Review of nanobody designs against a DUF4286 domain-containing protein

The target is a DUF4286 domain-containing protein from Bacteroidota.

Target sequence: MILYNVTVNVESGVLEDWLNWMKSHHIPEIMSTGCFEEYKILRLINEDPEAQGQTFAVQYYAKSMGLVNDYLQNHAPAIAQKHIQRYMNRCVSFRTVLEEI

Starting nanobody, numbered sequentially rather than by an antibody scheme: DVQLVESGGGLVQPGGSLRLSCAASGFTSGVPVMGWFRQAPGKEREFIGAIILRINMIWYAYSEKGRFTISRDNSKNTLYLQMNSLRPEDTAVYYCAAGVFGTWLASDFDYWGQGTLVTVSS

Computed backbone of the complex, before any changes:
Amino acid sequence: MILYNVTVNVESGVLEDWLNWMKSHHIPEIMSTGCFEEYKILRLINEDPEAQGQTFAVQYYAKSMGLVNDYLQNHAPAIAQKHIQRYMNRCVSFRTVLEEI
Amino acid sequence: DVQLVESGGGLVQPGGSLRLSCAASGFTSGVPVMGWFRQAPGKEREFIGAIILRINMIWYAYSEKGRFTISRDNSKNTLYLQMNSLRPEDTAVYYCAAGVFGTWLASDFDYWGQGTLVTVSS
């Protein structure tokens, strides 16, 4: 399995809205691309006390790197734009790709 | 307006060190994700590493493991790249970048500095 991992920091003022929208719209749209088998949302619990907002790992599991590349090339630009338009810089993220061993 | 200004480039001998700085200004709600890229002549921009400043979380390109270090000052708006054990193949224009989404892909960053030239030669 290949893990497409999104580390995202969410400002406190939009946190409830973000969680709701992620579960009801954004994650379902990503899953509907057919590139991923399952997802997880994990909250970072040992975060620096001076960190702002709350941090999550949103993880999408793919059978191959080819599927992750298909998502990034063919789906992600349009899907990520919706998140950017809704939250601007109130959410900031970094994406990594990992392999389950 | 958002501005990123790199500094600290120059001529250095192989095996030497340089520290690059990137001063960020003009962000209305803070600086989200910052990163370092470089571009050698005739090549595409190459990812070096990135940081989410708000949580001090850093990622590095595997190829730069152990030689380059990303850090920031406590003011949150200046990013550093410490480069050690420099080689001629490190000769490139080094760019600071920023955006709300970061990846290893240059196309995902919204703001760019003008770059600072690093030349490694004997």
């Amino acid at each position: 399995m290949i893990l497409y991992n999104v580390t995202v920091n969410v400002e406190s003022g939009v946190l409830e809205d973000w969680l709701n929208w992620m579960k009801s719209h954004h994650i379902p749209e990503i899953m509907s691309t057919g590139c991923f088998e399952e997802y997880k949302i994990l909250r970072l619990i040992n975060e620096d006390p001076e960190a702002q907002g709350q941090t999550f790992a949103v993880q999408y599991y793919a059978k191959s790197m080819g599927l992750v590349n298909d998502y990034l090339q063919n789906h992600a630009p349009a899907i990520a734009q919706k998140h950017i338009q809704r939250y601007m810089n109130r959410c900031v993220s970094f994406r990594t790709v990992l392999e389950e061993i | 307006d958002v501005q990123l200004v790199e500094s600290g480039g120059g001529l250095v001998q192989p095996g030497g060190s340089l520290r690059l700085s990137c001063a960020a200004s003009g962000f209305t709600s803070g600086v989200p994700v910052m990163g370092w890229f470089r571009q050698a002549p005739g090549k595409e921009r190459e990812f070096i590493g990135a940081i989410i400043l708000r949580i001090n979380m850093i990622w590095y390109a595997y190829s730069e493991k152990g030689r380059f270090t990303i850090s920031r000052d406590n003011s949150k708006n200046t990013l550093y790249l410490q480069m050690n054990s420099l080689r001629p193949e490190d000769t490139a224009v080094y760019y600071c970048a920023a955006g709300v989404f970061g990846t290893w892909l240059a196309s995902d960053f919204d703001y760019w500095g003008q770059g600072t030239l690093v030349t490694v030669s004997s």

All structures and outcomes here are computed rather than measured, so real binding may differ.

Our model suggests that Thr103→Val, in the binder's CDR3 loop, hinders recognition of the target. The replacement keeps the branched shape of threonine but trades its hydroxyl for a methyl group. Neither this design nor the starting one can be placed reliably on the target, so contacts cannot explain the difference. The starting sequence remains the baseline, the best design so far.

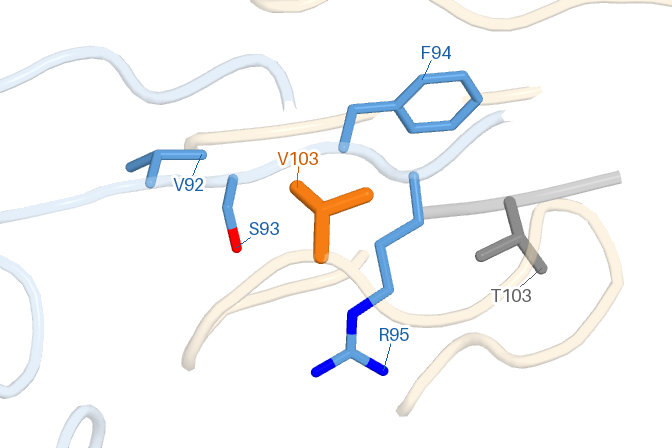
Thr103→Val near target Val92, Ser93, Phe94 and Arg95, with the old binder laid onto the new pose, the old side chain gray, the new one orange and target residues blue. Dashes in these pictures mark polar contacts in a single prediction; the discussion ignores those that don't recur across predictions.

The short version for Phe101→Gln, also in CDR3: likely better binding. The binder now takes a defined position, with Gln101 resting against Ile84 on a target helix. A slimmer, more polar side chain may fit beside this helix more easily than an aromatic ring, though there is no dependable earlier pose to compare. Gln101 is carried forward.

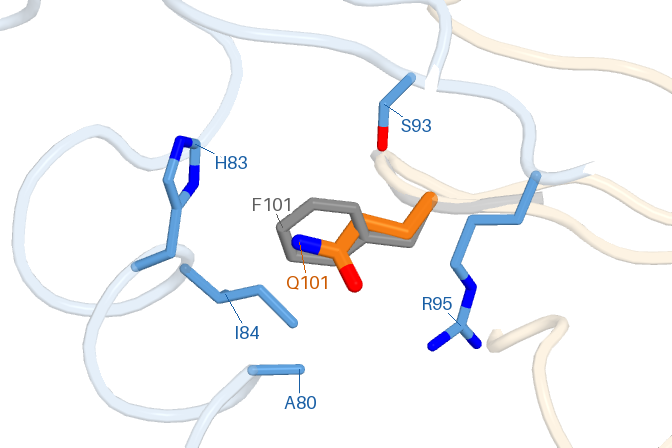
Phe101→Gln with target Ala80, His83, Ile84, Ser93 and Arg95.

With Gly102→Leu, the binder is expected to bind far less tightly. In the baseline, this CDR3 glycine makes backbone-to-backbone hydrogen bonds with Ser93 and Arg95 on a target strand. With leucine, the model finds no convincing complex. Such close pairing probably leaves no room for a side chain, or needs a backbone shape that glycine adopts most easily. Gly102 stays.

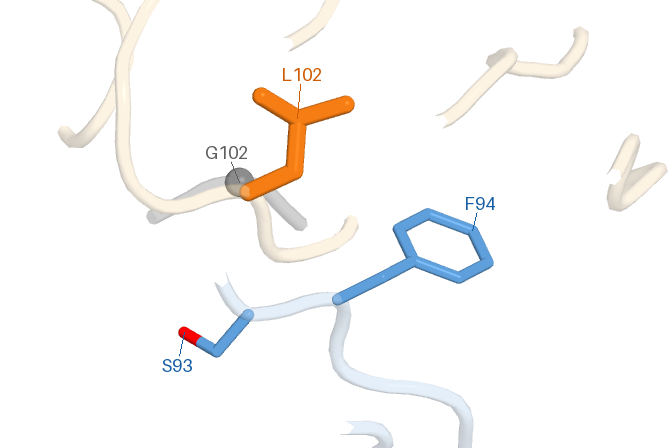
Gly102→Leu beside target Ser93 and Phe94.

Val100→Pro, in CDR3, is predicted to make the binder bind much as before. Valine lies against target Ile84, Asn89 and Val92 and shares a backbone hydrogen bond with Ser93. Proline keeps that bond and the Ile84 contact, while binder Val33 takes up contact with target Val92, which may offset the losses. The baseline keeps valine.

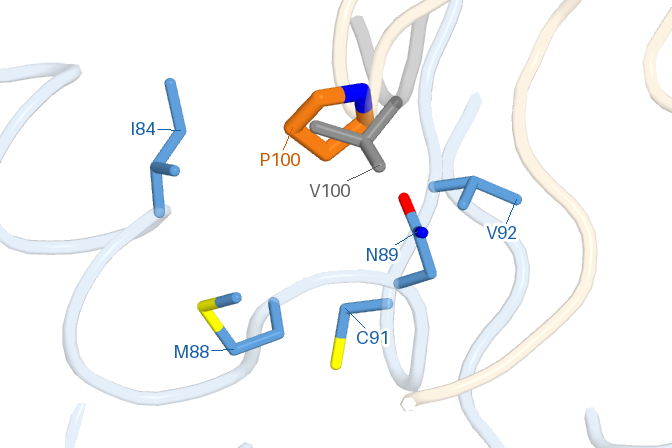
Val100→Pro among target Ile84, Met88, Asn89, Cys91 and Val92.

The model suggests that Thr103→Ser greatly enhances recognition of the target. Both residues sit against target Arg95, and binder Gln101 actually loses its packing against target Ile84, so the contacts do not account for the gain. Since valine fared worse than threonine, one inference is that this position favors a hydroxyl and dislikes branching next to the backbone. Ser103 joins Gln101 in the baseline.

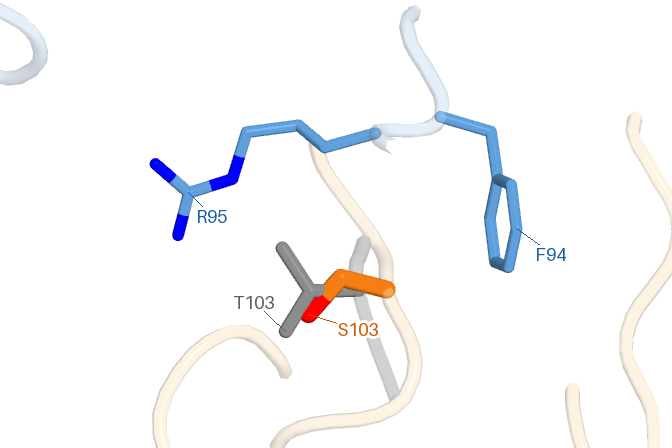
Thr103→Ser beside target Phe94 and Arg95.

In short, Ala50→Lys in CDR2 likely means much worse binding. The alanine methyl group touches target Phe94, whereas the lysine design has no reliable placement. A long, charged side chain is probably hard to accommodate in a close, nonpolar contact. Ala50 is retained.

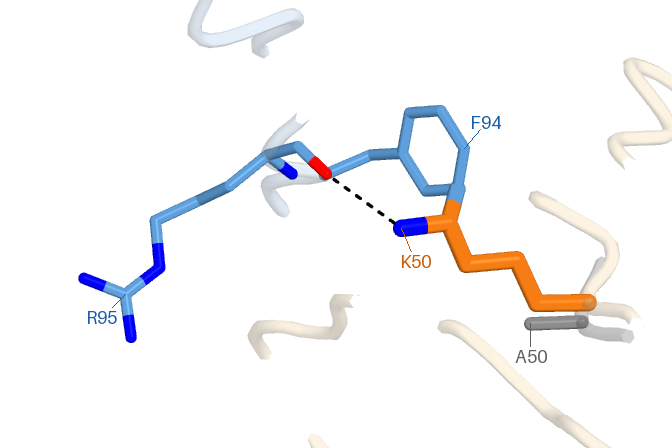
Ala50→Lys with target Phe94 and Arg95.

With Val100→Pro, now on the baseline containing Ser103, the binder is expected to bind about as tightly. Proline gives up valine's contact with target Asn89 but preserves the Ile84 contact and the backbone bond to Ser93. Elsewhere, binder Val33 meets target Val92 and binder Gln101 returns to target Ile84. The packing seems to be redistributed without net benefit, and proline is not adopted.

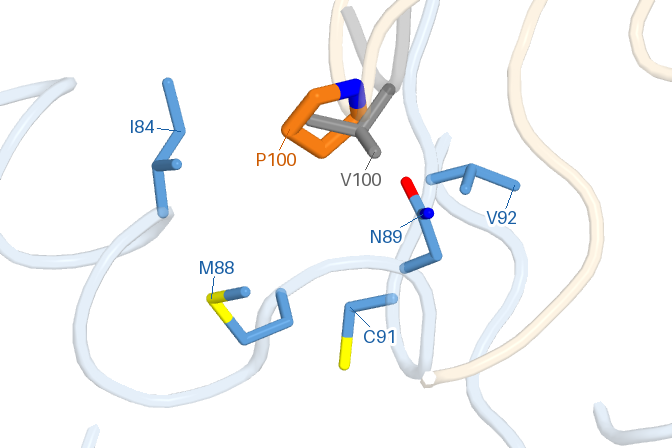
Val100→Pro in the Ser103 binder, with target Ile84, Met88, Asn89, Cys91 and Val92.

Ile55→Leu, in CDR2, is predicted to make the binder bind the target worse. Isoleucine reaches target Asn9, Ala51 and Thr55, and leucine reaches only Asn9. Binder Ile52 also loses target Ser93, and binder Trp59 loses target Thr7. Leucine and isoleucine are the same size, so the position of the branch appears to matter, both here and for nearby CDR2 contacts. Ile55 stays.

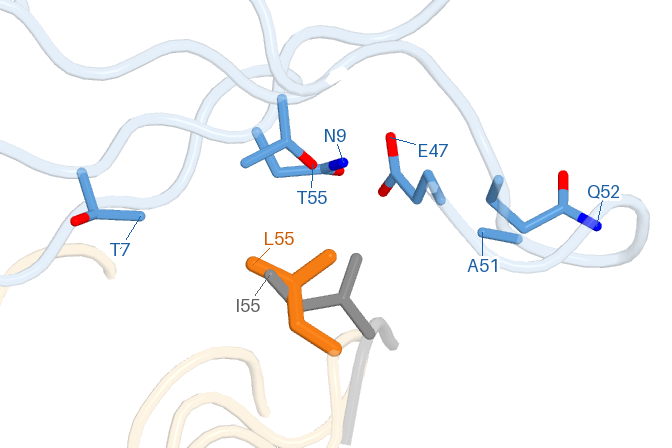
Ile55→Leu near target Thr7, Asn9, Ala51 and Thr55.

Our model suggests that Ile52→Tyr, also in CDR2, severely hinders recognition. Isoleucine fits against target Ser93 and Phe94, on the strand that CDR3 pairs with. The tyrosine design yields no trustworthy pose, plausibly because its larger, rigid ring crowds that strand. The baseline is unchanged.

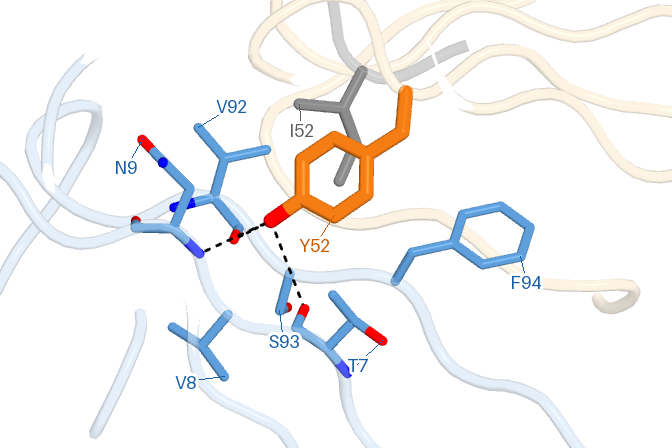
Ile52→Tyr with target Thr7, Asn9, Val92, Ser93 and Phe94.

The short version for Ile55→Met: likely worse binding. Methionine holds on to target Asn9 and Thr55 but loses the loop residue Ala51. Leucine lost that contact too, which suggests that hydrophobic character alone is not enough and that isoleucine's shape best spans the target's strands and loop here. Isoleucine is kept.

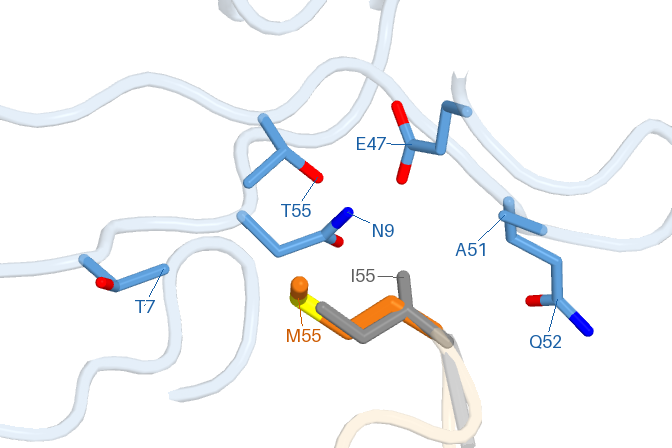
Ile55→Met near target Asn9, Ala51, Gln52 and Thr55.

With Trp59→Leu in CDR2, the binder is expected to bind much less tightly. Tryptophan bridges target Thr7 and Phe94, while leucine touches only Phe94. Binder Ile52 also comes away from target Ser93, and new contacts from binder Val33 to target Val92 and Phe94 do not make up the difference. The broad indole ring seems to cover two strands in a way that leucine cannot. Trp59 remains.

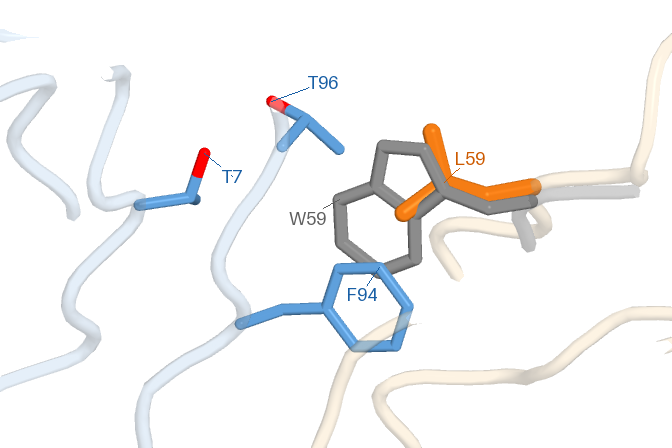
Trp59→Leu with target Thr7, Phe94 and Thr96.

Val100→Ala leaves the binder's predicted binding about the same. Alanine retains the contact with target Ile84 and the backbone bond to Ser93, but no longer reaches Asn89. Target Val92 gains a contact from binder Val33 and loses one from binder Arg54. Valine, proline and alanine all supply the backbone bond and the Ile84 contact, which may be most of what this position needs. The baseline still carries valine.

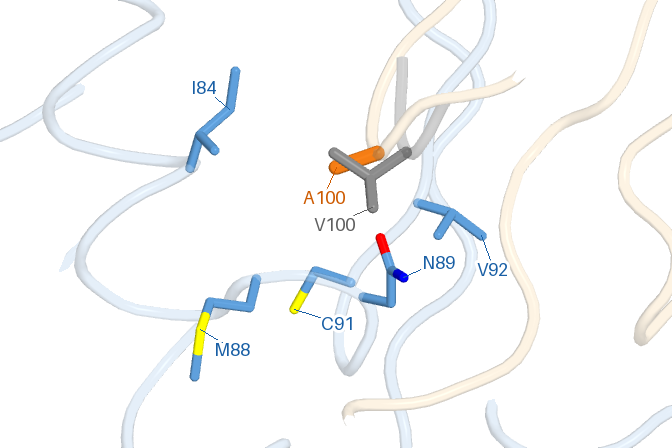
Val100→Ala among target Ile84, Met88, Asn89, Cys91 and Val92.

The model suggests that Ser103→Ile strongly hinders recognition of the target. Isoleucine touches target Arg95 as serine does, but the adjacent binder Trp104 loses target Leu72 and Arg95, and binder Ile52 loses target Ser93. A bulky, branched side chain probably shifts the loop and pulls the tryptophan out of place. That reading fits the whole series, with serine ahead of threonine and threonine ahead of valine. Ser103 stays.

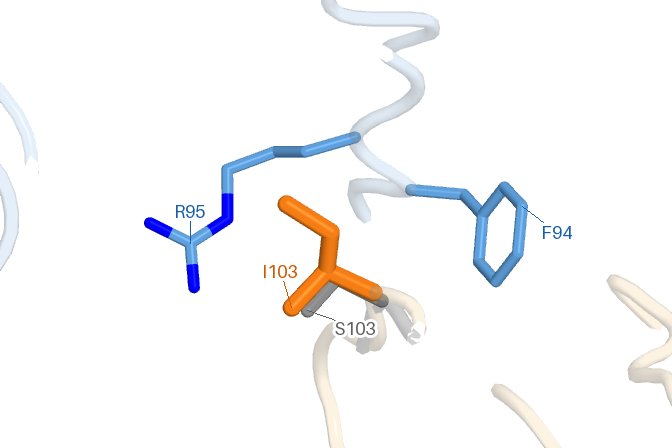
Ser103→Ile beside target Phe94 and Arg95.

In short, Gly102→Trp likely means far worse binding. Where glycine pairs with the backbone of target Ser93 and Arg95, the tryptophan design cannot be positioned with confidence. An aliphatic and an aromatic replacement thus behave alike, consistent with a lack of space, although both are large and say little about smaller residues. Glycine is retained.

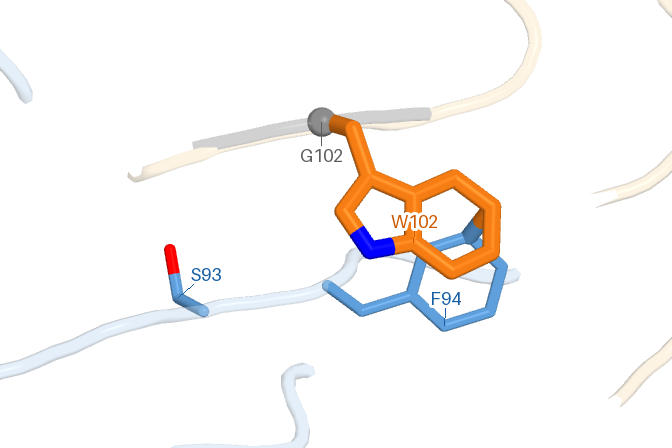
Gly102→Trp beside target Ser93 and Phe94.

With Gln101→Trp, the binder is expected to bind less tightly. In this baseline, glutamine only grazes target Ala80, Ser93 and Arg95. Tryptophan presses against all of them and Ile84 as well, but binder Arg54 loses its salt bridge to target Glu11. The ring may gain local packing at the cost of how the rest of the binder sits, which would agree with phenylalanine also trailing glutamine. Gln101 is kept.

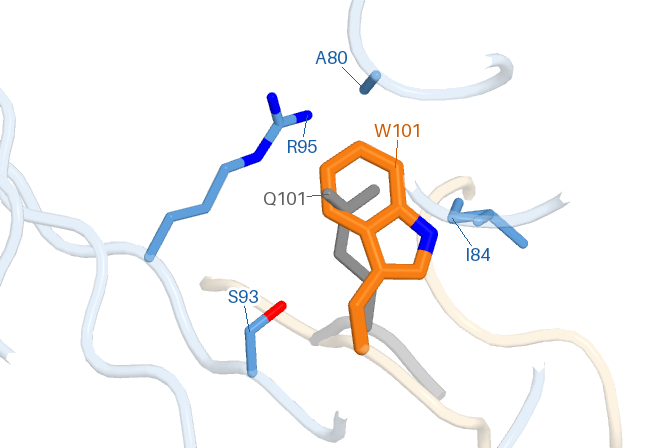
Gln101→Trp with target Ala80, Ile84, Ser93 and Arg95.

Phe109→Trp, in CDR3, is predicted to make the binder bind the target better. Phenylalanine makes no consistent contact with the target, whereas tryptophan reaches target Phe94. The larger ring system probably closes a gap, adding to the nonpolar cover that binder Ala50, Ile52 and Trp59 already give that residue. Trp109 enters the baseline.

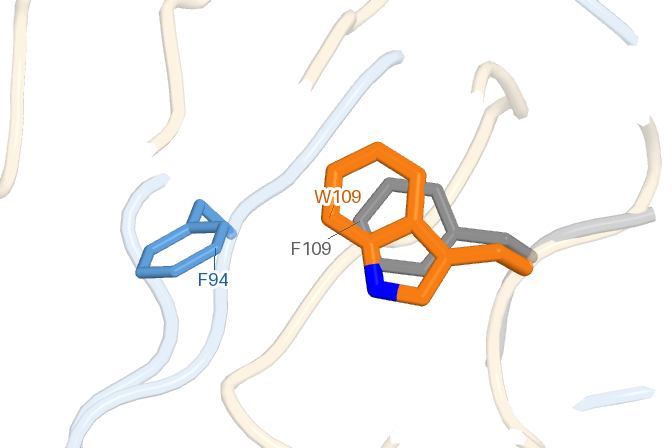
Phe109→Trp with target Phe94.

Our model suggests that Trp109→Met hinders recognition of the target. Methionine loses the contact with target Phe94 and finds no stable substitute. Binder Arg54 gains a hydrogen bond to the backbone of target Asn9, but this does not compensate. Like phenylalanine, methionine appears to lack the combination of reach and flat surface that tryptophan offers. Trp109 stays.

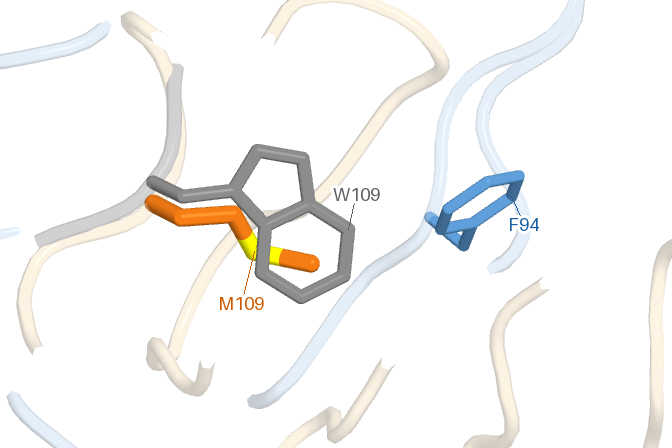
Trp109→Met with target Phe94.

The best design overall carries Phe101→Gln/Thr103→Ser/Phe109→Trp. It is predicted to bind far better than the starting nanobody, although confidence in its modelled interface is only moderate.

Its sequence: DVQLVESGGGLVQPGGSLRLSCAASGFTSGVPVMGWFRQAPGKEREFIGAIILRINMIWYAYSEKGRFTISRDNSKNTLYLQMNSLRPEDTAVYYCAAGVQGSWLASDWDYWGQGTLVTVSS

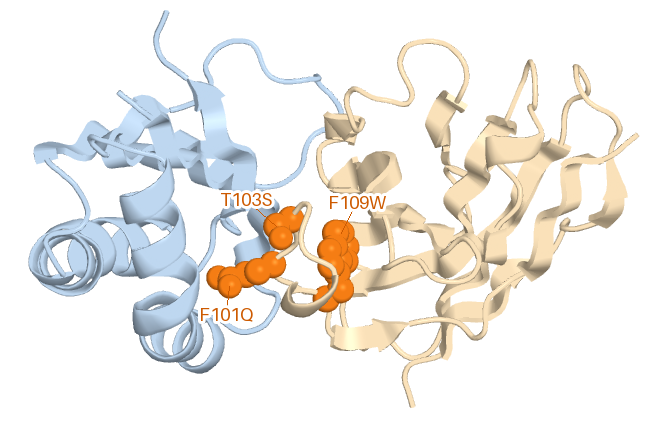
The whole final complex, with the target pale blue, the binder pale orange and the side chains of Phe101→Gln/Thr103→Ser/Phe109→Trp as orange spheres.

The predictions favor a binder that lays its CDR3 backbone along the target strand carrying Ser93, Phe94 and Arg95. Binder positions 100 and 102 supply the backbone hydrogen bonds. Position 100 accepts valine, proline or alanine, while position 102 does far better with glycine than with either large replacement. Glutamine is preferred to an aromatic ring at 101, and small, polar serine to branched side chains at 103. Next to it, binder Trp104 lies across target Leu72, Arg95, Thr96 and Val97.

They also favor a closely fitted nonpolar surround for target Phe94, formed by binder framework residue Phe47 together with Ala50, Ile52, Trp59 and Trp109. Size needs matching at each position: small at 50, medium and aliphatic at 52, and a broad indole at 59 and 109. Nearby, isoleucine at binder position 55 gives the best modelled fit to target Asn9, Ala51 and Thr55.

Polar contacts complete the predicted interface, including salt bridges from binder Arg54 to target Glu11 and from binder Asp108 to target Arg95. These binder residues, like Phe47 and Trp104, are never varied here, so the case for keeping them rests on the modelled contacts. The changes to avoid, as far as the predictions go, are added bulk at binder positions 101 to 103, a long charged residue at 50, a large ring at 52, a differently shaped chain at 55, and smaller side chains in place of the tryptophans at 59 and 109.